User: An isoleucine flanked by proline and glycine sits in a loop of an Actinomycetes oxidoreductase, at the site where this 82-residue minibinder is modelled.

Target: MSLPAALSARTLDTLTSALGMTVADDVPLTSTMSPEPVGRLRVLRGGPIDKIVTVDLVVPPIGLDSHMIFAFTGKDSAVPHFTLDSVYGGDYFAMHLDLIPRADLAVNLGYLDACYLPLTPLLDAAWQIDGVSAAAIGPRQRALMSPWMVVCRATEPAFEKLGDTVAAYLEHWLSLVDKGVPTPEADLAARDSANRANLFSPEVDPVWNQVTRLLGAEQSERVRGELRA

Starting binder: SDDEEELEELLEELKSPFVHWFNYHDEEAYEEAREIYRELIRVLRRAGSDSDEILEIVELLEALFNLLIDDDETFEELMASR

The predicted pose of the binder on its target:
């Protein structure tokens, strides 16, 4: 099991145990590239949030090893979504870790303080890890995520240390799910719908073009559909 | 065989630039992946289709064609000696 796969599995186990959530759908993803499935789409339900969606893409002959978790809060919840996405890039690891805001932070400072300021020392500590460096991210994607996003490249030892950062972000997020957050000024359901329609589109994240080429349009749309809704 | 070993080495070399392009749209990685892909094709033409291992590599490269090659050429044309 690769380090990204292990981190994703540990993180999912923590999520499901803490939230009492179980697998509702478990769908193999296929490609003409392989006679065996190249990935897996899972949807978990049954807890205090809307759902968890996981997407794994593992194609050993070409080195693809990608593991995505999105924990989506309900349409009427102001608690941010949780996301962890990690990959092995053949010579370095990469990670995207964030809490995706449900409301505009600039006009909701109480919400910003409760949800995000506690992440500041964790983010600062992550950048101090020897072997962590900045990763490129498209400006649209950066604008739709939070300023507390961990978006980095890592050496193997650094990636292992980043596991503590992931655990700390998750612990904070679980406390928000449990306690709730200050009520922001926002149409929560409409904003979330619009945000996710863009966030999981190729116009914002070009990886969806490559996913479509790998899986075909039908399977790619099925994955994106779970992420948008 | 020596051709099979060369193909395996080139496939291993392809992984890093392919993944950098697939996940991050790294243009330098894209060009490197294309160069390695074309070298794989040259070795396949030389080796011919004489083992199950080579046939599996041909199938993989056909699947990768639409990801890596944006020329007017088809996979069948690329595999034919021109």
């Amino acid at each position: 099991m690769s380090l990204p796969a292990a981190l994703s599995a540990r993180t999912l186990d923590t999520l499901t145990s803490a939230l009492g959530m179980t697998v509702a759908d478990d769908v193999p993803l296929t490609s003409t590239m392989s006679p065996e499935p190249v990935g897996r789409l899972r949807v978990l339900r049954g807890g205090p949030i809307d759902k968890i969606v996981t997407v794994d893409l593992v194609v050993p002959p070409i080195g693809l090893d990608s593991h995505m978790i999105f924990a989506f809060t309900g349409k009427d919840s102001a608690v941010p979504h949780f996301t962890l996405d990690s990959v092995y890039g053949g010579d370095y690891f990469a990670m995207h870790l964030d809490l995706i805001p449900r409301a505009d932070l600039a006009v909701n400072l109480g919400y910003l303080d409760a949800c995000y300021l506690p992440l500041t020392p964790l983010l600062d500590a992550a950048w101090q890890i020897d072997g962590v460096s900045a990763a490129a991210i498209g400006p649209r994607q950066r604008a739709l995520m939070s300023p507390w996003m961990v978006v980095c490249r890592a050496t193997e030892p650094a990636f292992e240390k980043l596991g503590d950062t992931v655990a700390a972000y998750l612990e904070h997020w679980l406390s928000l799910v449990d306690k709730g957050v200050p009520t922001p000024e926002a149409d929560l359901a409409a904003r979330d719908s619009a945000n996710r329609a863009n966030l999981f589109s190729p116009e914002v994240d070009p990886v969806w073009n490559q996913v479509t080429r790998l899986l075909g349009a039908e399977q790619s749309e099925r994955v994106r559909g779970e992420l948008r809704a | 065989s020596d051709d099979e070993e060369e193909l395996e080495e080139l496939l291993e070399e392809l992984k890093s630039p392919f993944v950098h392009w697939f996940n991050y749209h790294d243009e330098e990685a894209y060009e490197e992946a294309r160069e390695i892909y074309r070298e794989l094709i040259r070795v396949l033409r030389r080796a011919g289709s004489d083992s199950d291992e080579i046939l599996e590599i041909v199938e993989l490269l056909e699947a990768l064609f639409n990801l890596l090659i944006d020329d007017d050429e088809t996979f069948e044309e690329l595999m034919a000696s021109r």

How do they meet?

Expert: The binder's first helix lies against the target's Ile62 and Gly89 loops and a helix bearing Gln210. Its third helix reaches target Met33, Pro61, Ile62 and Arg213. All structures and shifts in binding here come from computation, not measurement.

User: What does F22P do? Binder Phe22, in the first helix, touches target Leu64, Val207, Gln210, Val211 and Leu214.

Expert: Predicted affinity is far lower, and no reliable pose emerges. Proline removes a ring from a largely hydrophobic pocket and probably distorts the helix too. The starting design remains the current lead.

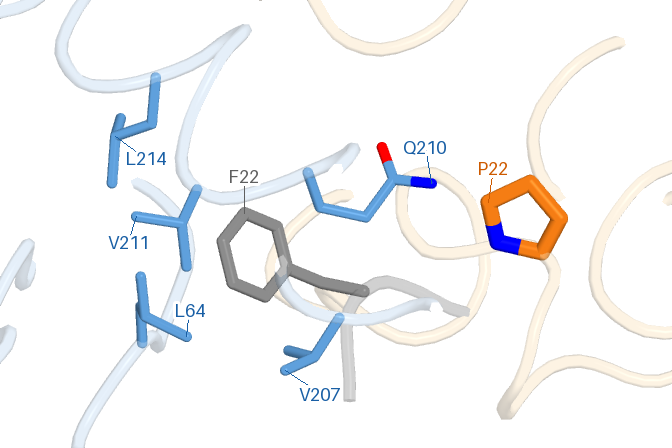
F22P laid onto the earlier pose, with the old side chain gray, the new one orange, and target Leu64, Val207, Gln210, Val211 and Leu214 blue. Only one of the repeated predictions is pictured each time, with dashes for its possible hydrogen bonds; the text goes by what most predictions agree on, which may be fewer bonds.

User: And N23D? Binder Asn23 only grazes target Leu64, Val87 and Val207.

Expert: Predicted affinity is about the same, so the change is dropped. The aspartate rests against target Val87, and its similar size may explain why it is tolerated.

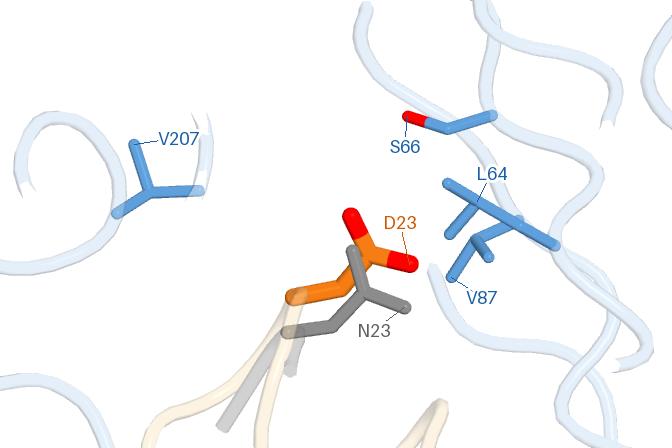
N23D beside target Leu64, Ser66, Val87 and Val207.

User: Binder Glu59, in the third helix, has no lasting target contact. What about E59R?

Expert: This design has higher predicted affinity and becomes the current lead. The arginine hydrogen-bonds to the backbone of target Met33. It probably suits this loop because it is longer than glutamate and can donate hydrogen bonds to backbone carbonyls.

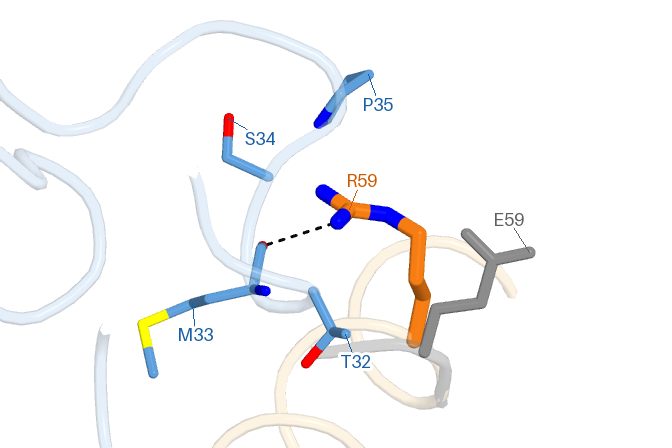
E59R with target Thr32, Met33, Ser34 and Pro35.

User: What of D52E, in the same helix? Binder Asp52 makes no regular contact.

Expert: There is no real shift in predicted affinity, and the lead stands. Glutamate keeps the charge and also stays clear of the target. Binder Phe18 gains contact with target Leu64, and binder Asn66 a backbone hydrogen bond to target Arg213, without evident benefit.

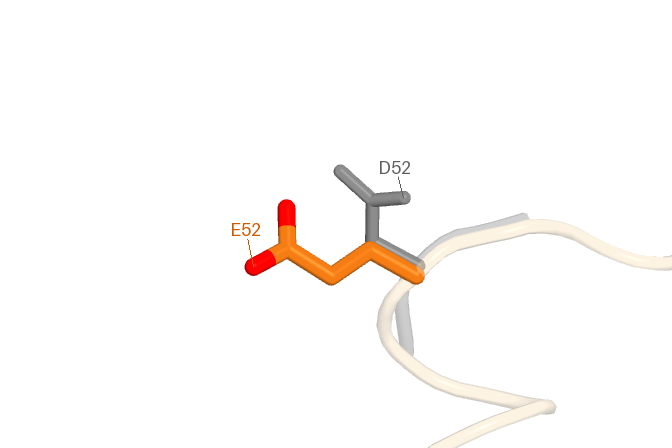
D52E, with no target residue near enough to draw.

User: How does Y24F/H25D/N66K fare? Binder Tyr24 touches target Ala94, binder His25 meets target Pro206 from a loop, and binder Asn66 brushes target Arg213.

Expert: Predicted affinity is higher, and all three changes carry forward. Those contacts persist, and the aspartate adds a hydrogen bond to target Gln210. Binder Trp21 and Leu67 gain backbone hydrogen bonds to target Gln210 and Arg213 respectively, and binder Asn23 settles against target Val87. Binder Phe22 loses target Val207, and binder Arg59 its hydrogen bond. The added bonds to the target helix may account for the gain, but no single change can be credited.

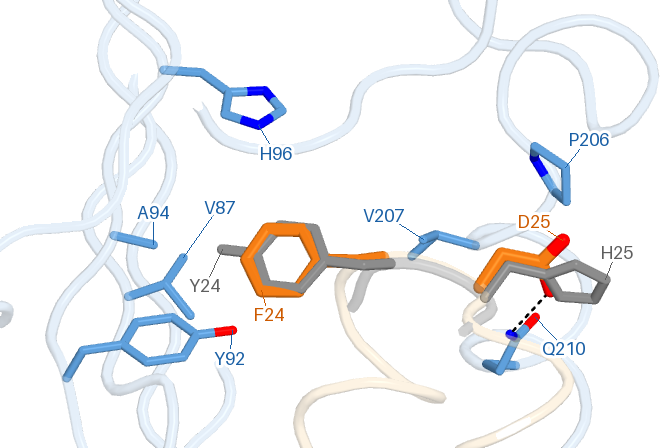
Y24F and H25D near target Val87, Tyr92, Ala94, Pro206 and Gln210.

User: Binder Leu60, in the third helix, lies against target Pro61 and Ile62. What happens with L60N?

Expert: Predicted affinity is much lower, so leucine stays. Asparagine holds no lasting contact, and binder Leu64 loses target Met33, although binder Ser16 gains a hydrogen bond to target Asp91. A polar amide seems a poor partner for this nonpolar stretch of loop.

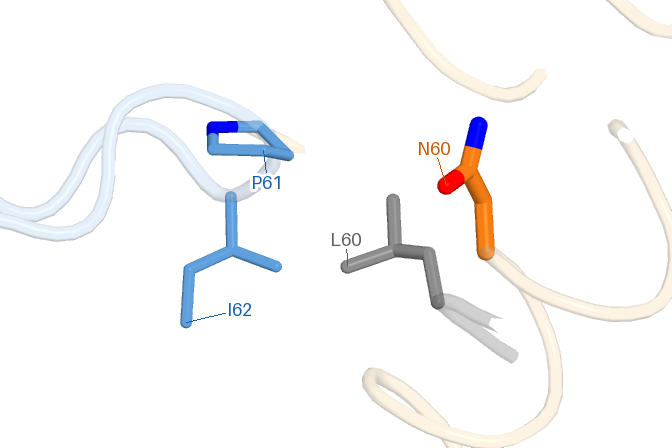
L60N beside target Pro61 and Ile62.

User: And F18W/F22M/N23L? Binder Phe18 touches target Ile62, and binder Phe22 sits among target Leu57, Leu64, Gln210, Val211 and Leu214. Binder Asn23 hydrogen-bonds to target Ser66 and touches target Val87.

Expert: The design is far lower in predicted affinity and is set aside. Tryptophan still meets target Ile62, but methionine keeps only target Gln210 and Leu214. Leucine touches target Leu64 and Val87 but cannot make the asparagine's hydrogen bond. Binder Trp21 and Asp25 lose their bonds to target Gln210, and binder Leu60 loses target Ile62. A less well filled pocket and missing polar contacts could both contribute.

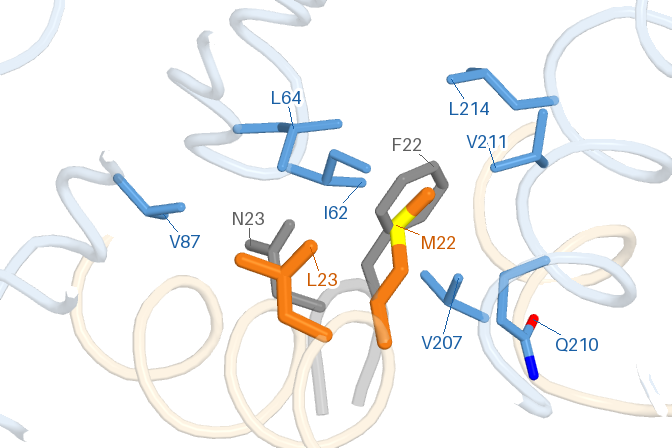
F22M and N23L among target Leu64, Val87, Gln210, Val211 and Leu214.

User: What about H20R/L67I? Binder His20 lies against target Tyr92 and hydrogen-bonds to it. Binder Leu67 touches target Met33, Arg213 and Leu214, with a backbone hydrogen bond to that arginine.

Expert: Higher predicted affinity makes this the current lead. The new arginine stays against target Tyr92 without the hydrogen bond, and isoleucine keeps all the leucine's contacts. Binder Ser16 gains target Gly90, while binder Leu60 loses target Ile62. These contacts do not explain the improvement.

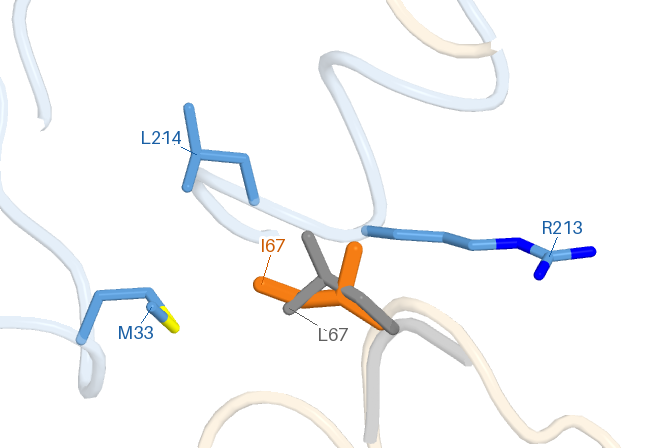
L67I with target Met33, Arg213 and Leu214.

User: How about F18I/F22T/L64I? Binder Phe18 touches target Ile62, binder Phe22 occupies its pocket, and binder Leu64 spans target Met33 and Ile62.

Expert: Predicted affinity comes out far lower, and the lead is unchanged. Threonine retains only target Gln210. Binder Ile18 just grazes target Ile62, while binder Ile64 keeps that partner but loses target Met33. Binder Trp21 also loses its contacts. New polar links from binder Lys15, Ser16 and Arg20 to target Pro60, Gly89 and Asp91 apparently cannot replace the hydrophobic packing, though the changes' separate effects are unknown.

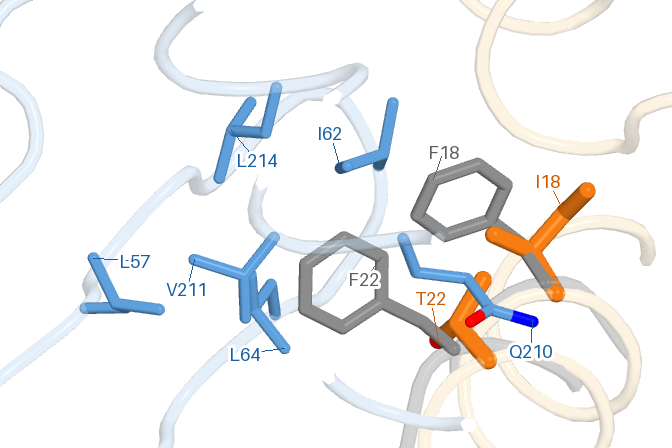
F22T and F18I with target Leu57, Ile62, Leu64, Gln210, Val211 and Leu214.

User: Binder Asp3, early in the first helix, has no stable target contact. What does D3Y do?

Expert: It leaves predicted affinity essentially level and is not kept. The tyrosine finds no partner either, presumably because it is too far from the interface.

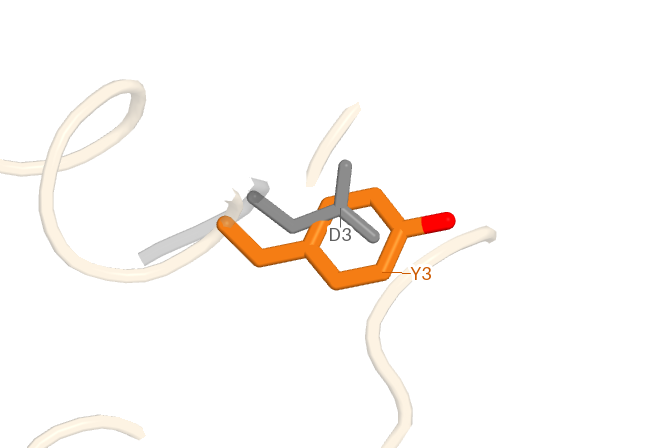
D3Y, with no target residue within drawing range.

User: And S16K? Binder Ser16 rests against target Gly90.

Expert: Predicted affinity hardly moves, so serine stays. Lysine keeps that contact and adds a salt bridge with target Asp91. On a loop likely exposed to water, the pairing may only repay the cost of desolvating the charges.

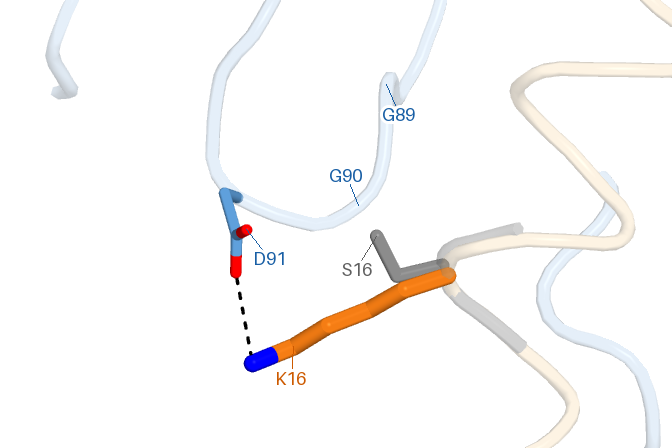
S16K beside target Gly89, Gly90 and Asp91.

User: What comes of W21F/A63G? Binder Trp21 touches target Gln210 and Arg213, with a backbone hydrogen bond to the glutamine. Binder Ala63 touches target Met33.

Expert: The pair gives higher predicted affinity and joins the current lead. Phenylalanine keeps only the packing against target Gln210, and glycine scarcely reaches target Met33. Binder Phe22 regains target Val207, and binder Arg59 settles against target Met33 and Ser34. Meanwhile binder Asp25 loses its hydrogen bond, binder Leu60 loses target Pro61, and binder Ile67 loses target Met33. Smaller side chains may let their neighbours seat better, but neither change is tested alone.

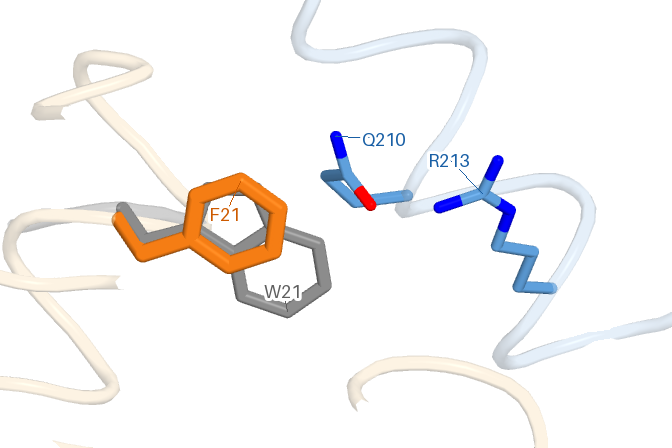
W21F with target Gln210 and Arg213.

User: What about E39K/V58A? Neither binder Glu39, in the second helix, nor binder Val58, in the third, holds a target contact.

Expert: Predicted affinity is much as before, and neither change is adopted. Both new residues also stay off the target, which probably explains the indifference.

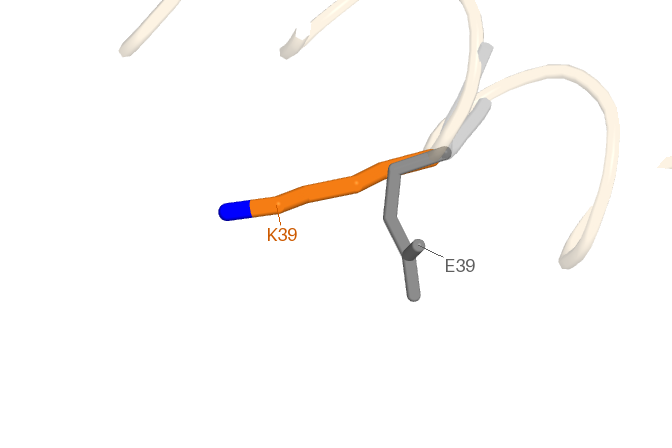
E39K, with no target residue close enough to show.

User: And L11E/L14Q/L64I? Binder Leu11 and Leu14 lightly brush target Pro61 and Ile62 respectively, and binder Leu64 touches target Met33 and Ile62.

Expert: Predicted affinity is far lower, and the design is dropped. No dependable pose emerges, so its contacts cannot be read. Polar replacements for the leucines might loosen the binder's own core. L64I appears in both this design and F18I/F22T/L64I, but never alone, so its share is uncertain.

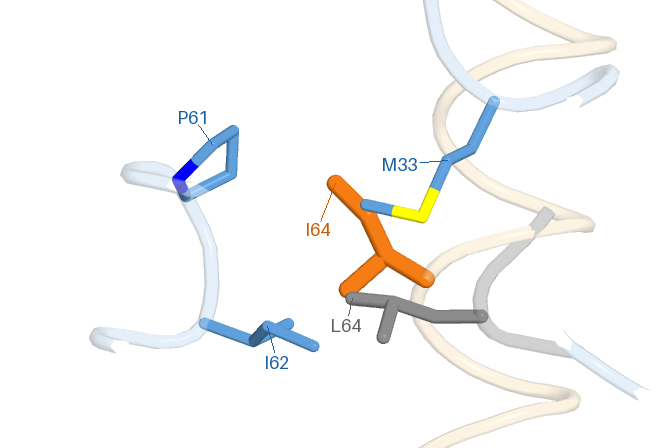
L64I with target Met33, Pro61 and Ile62.

User: Binder Ser16 still touches target Gly90. How does S16N do?

Expert: Predicted affinity is effectively unchanged, and the lead keeps serine. Asparagine holds that contact and hydrogen-bonds to target Asp91, while binder Phe24 loses target Val87. As with lysine, a polar link to this aspartate seems to add little.

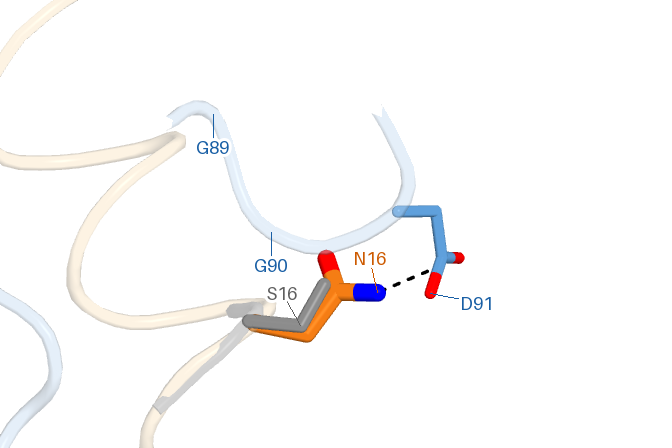
S16N beside target Gly89, Gly90 and Asp91.

User: What does R20L/L60F do? Binder Arg20 lies against target Tyr92, and binder Leu60 now touches target Met33 and Ile62.

Expert: This design has lower predicted affinity and is not kept. Leucine still meets target Tyr92, and phenylalanine reaches target Met33, Val59, Pro61 and Ile62. Binder Ile67 gains a backbone hydrogen bond to target Arg213, but binder Ser16, Phe24 and Arg59 lose target Gly90, Val87 and Ser34 respectively. The larger ring may shift the binder, or the missing arginine may matter.

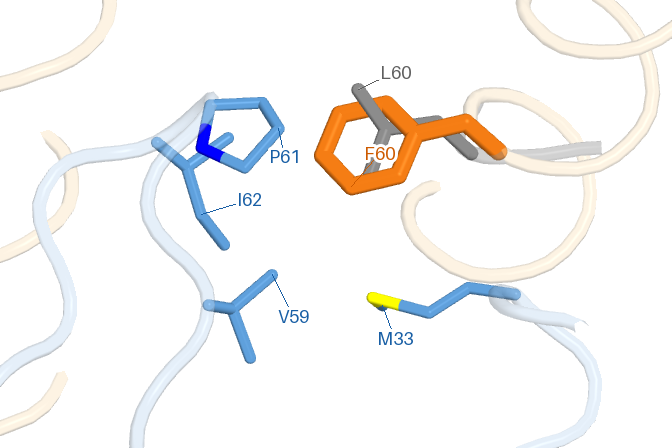
L60F among target Met33, Val59, Pro61 and Ile62.

User: Which design is best overall?

Expert: The current lead, which carries H20R/W21F/Y24F/H25D/E59R/A63G/N66K/L67I. Its predicted affinity is far higher than the starting design's, and its interface is modelled with confidence.

Final binder: SDDEEELEELLEELKSPFVRFFNFDDEEAYEEAREIYRELIRVLRRAGSDSDEILEIVRLLEGLFKILIDDDETFEELMASR

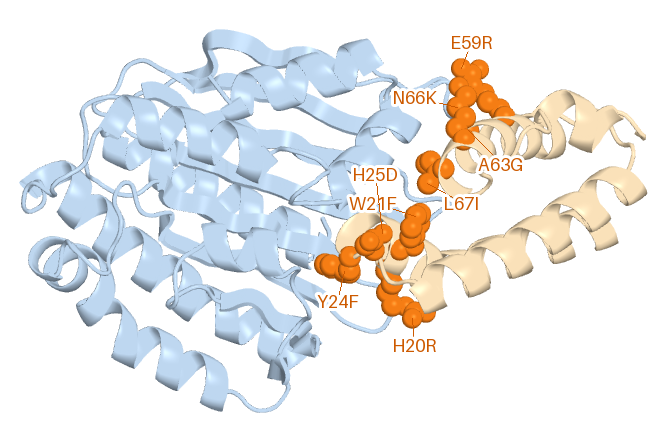
The final complex, with the target pale blue, the binder pale orange, and side chains that differ from the start as orange spheres.

User: What does this target want from a binder?

Expert: The predictions favor a hydrophobic centre. Binder Phe22 fills the pocket of target Leu57, Leu64, Val207, Gln210, Val211 and Leu214. Binder Phe18, Leu60 and Leu64 gather around target Ile62, with both leucines also covering target Met33.

Around that centre, they favor a long hydrogen-bond donor, binder Arg59, which in the final model reaches the backbone of target Thr32 and Ser34. A small polar residue fits at binder position 23, where asparagine bonds to target Ser66. Other binder preferences are supported only as groups: Phe24 with Asp25 and Lys66, Arg20 with Ile67, and the smaller Phe21 with Gly63.

The predictions disfavor proline at binder position 22, asparagine at 60, and every tested combination that replaces binder Phe22, Leu60 or Leu64. Extra polar links from binder position 16 to target Asp91 bring no predicted gain, nor do changes whose side chains stay out of the target's reach.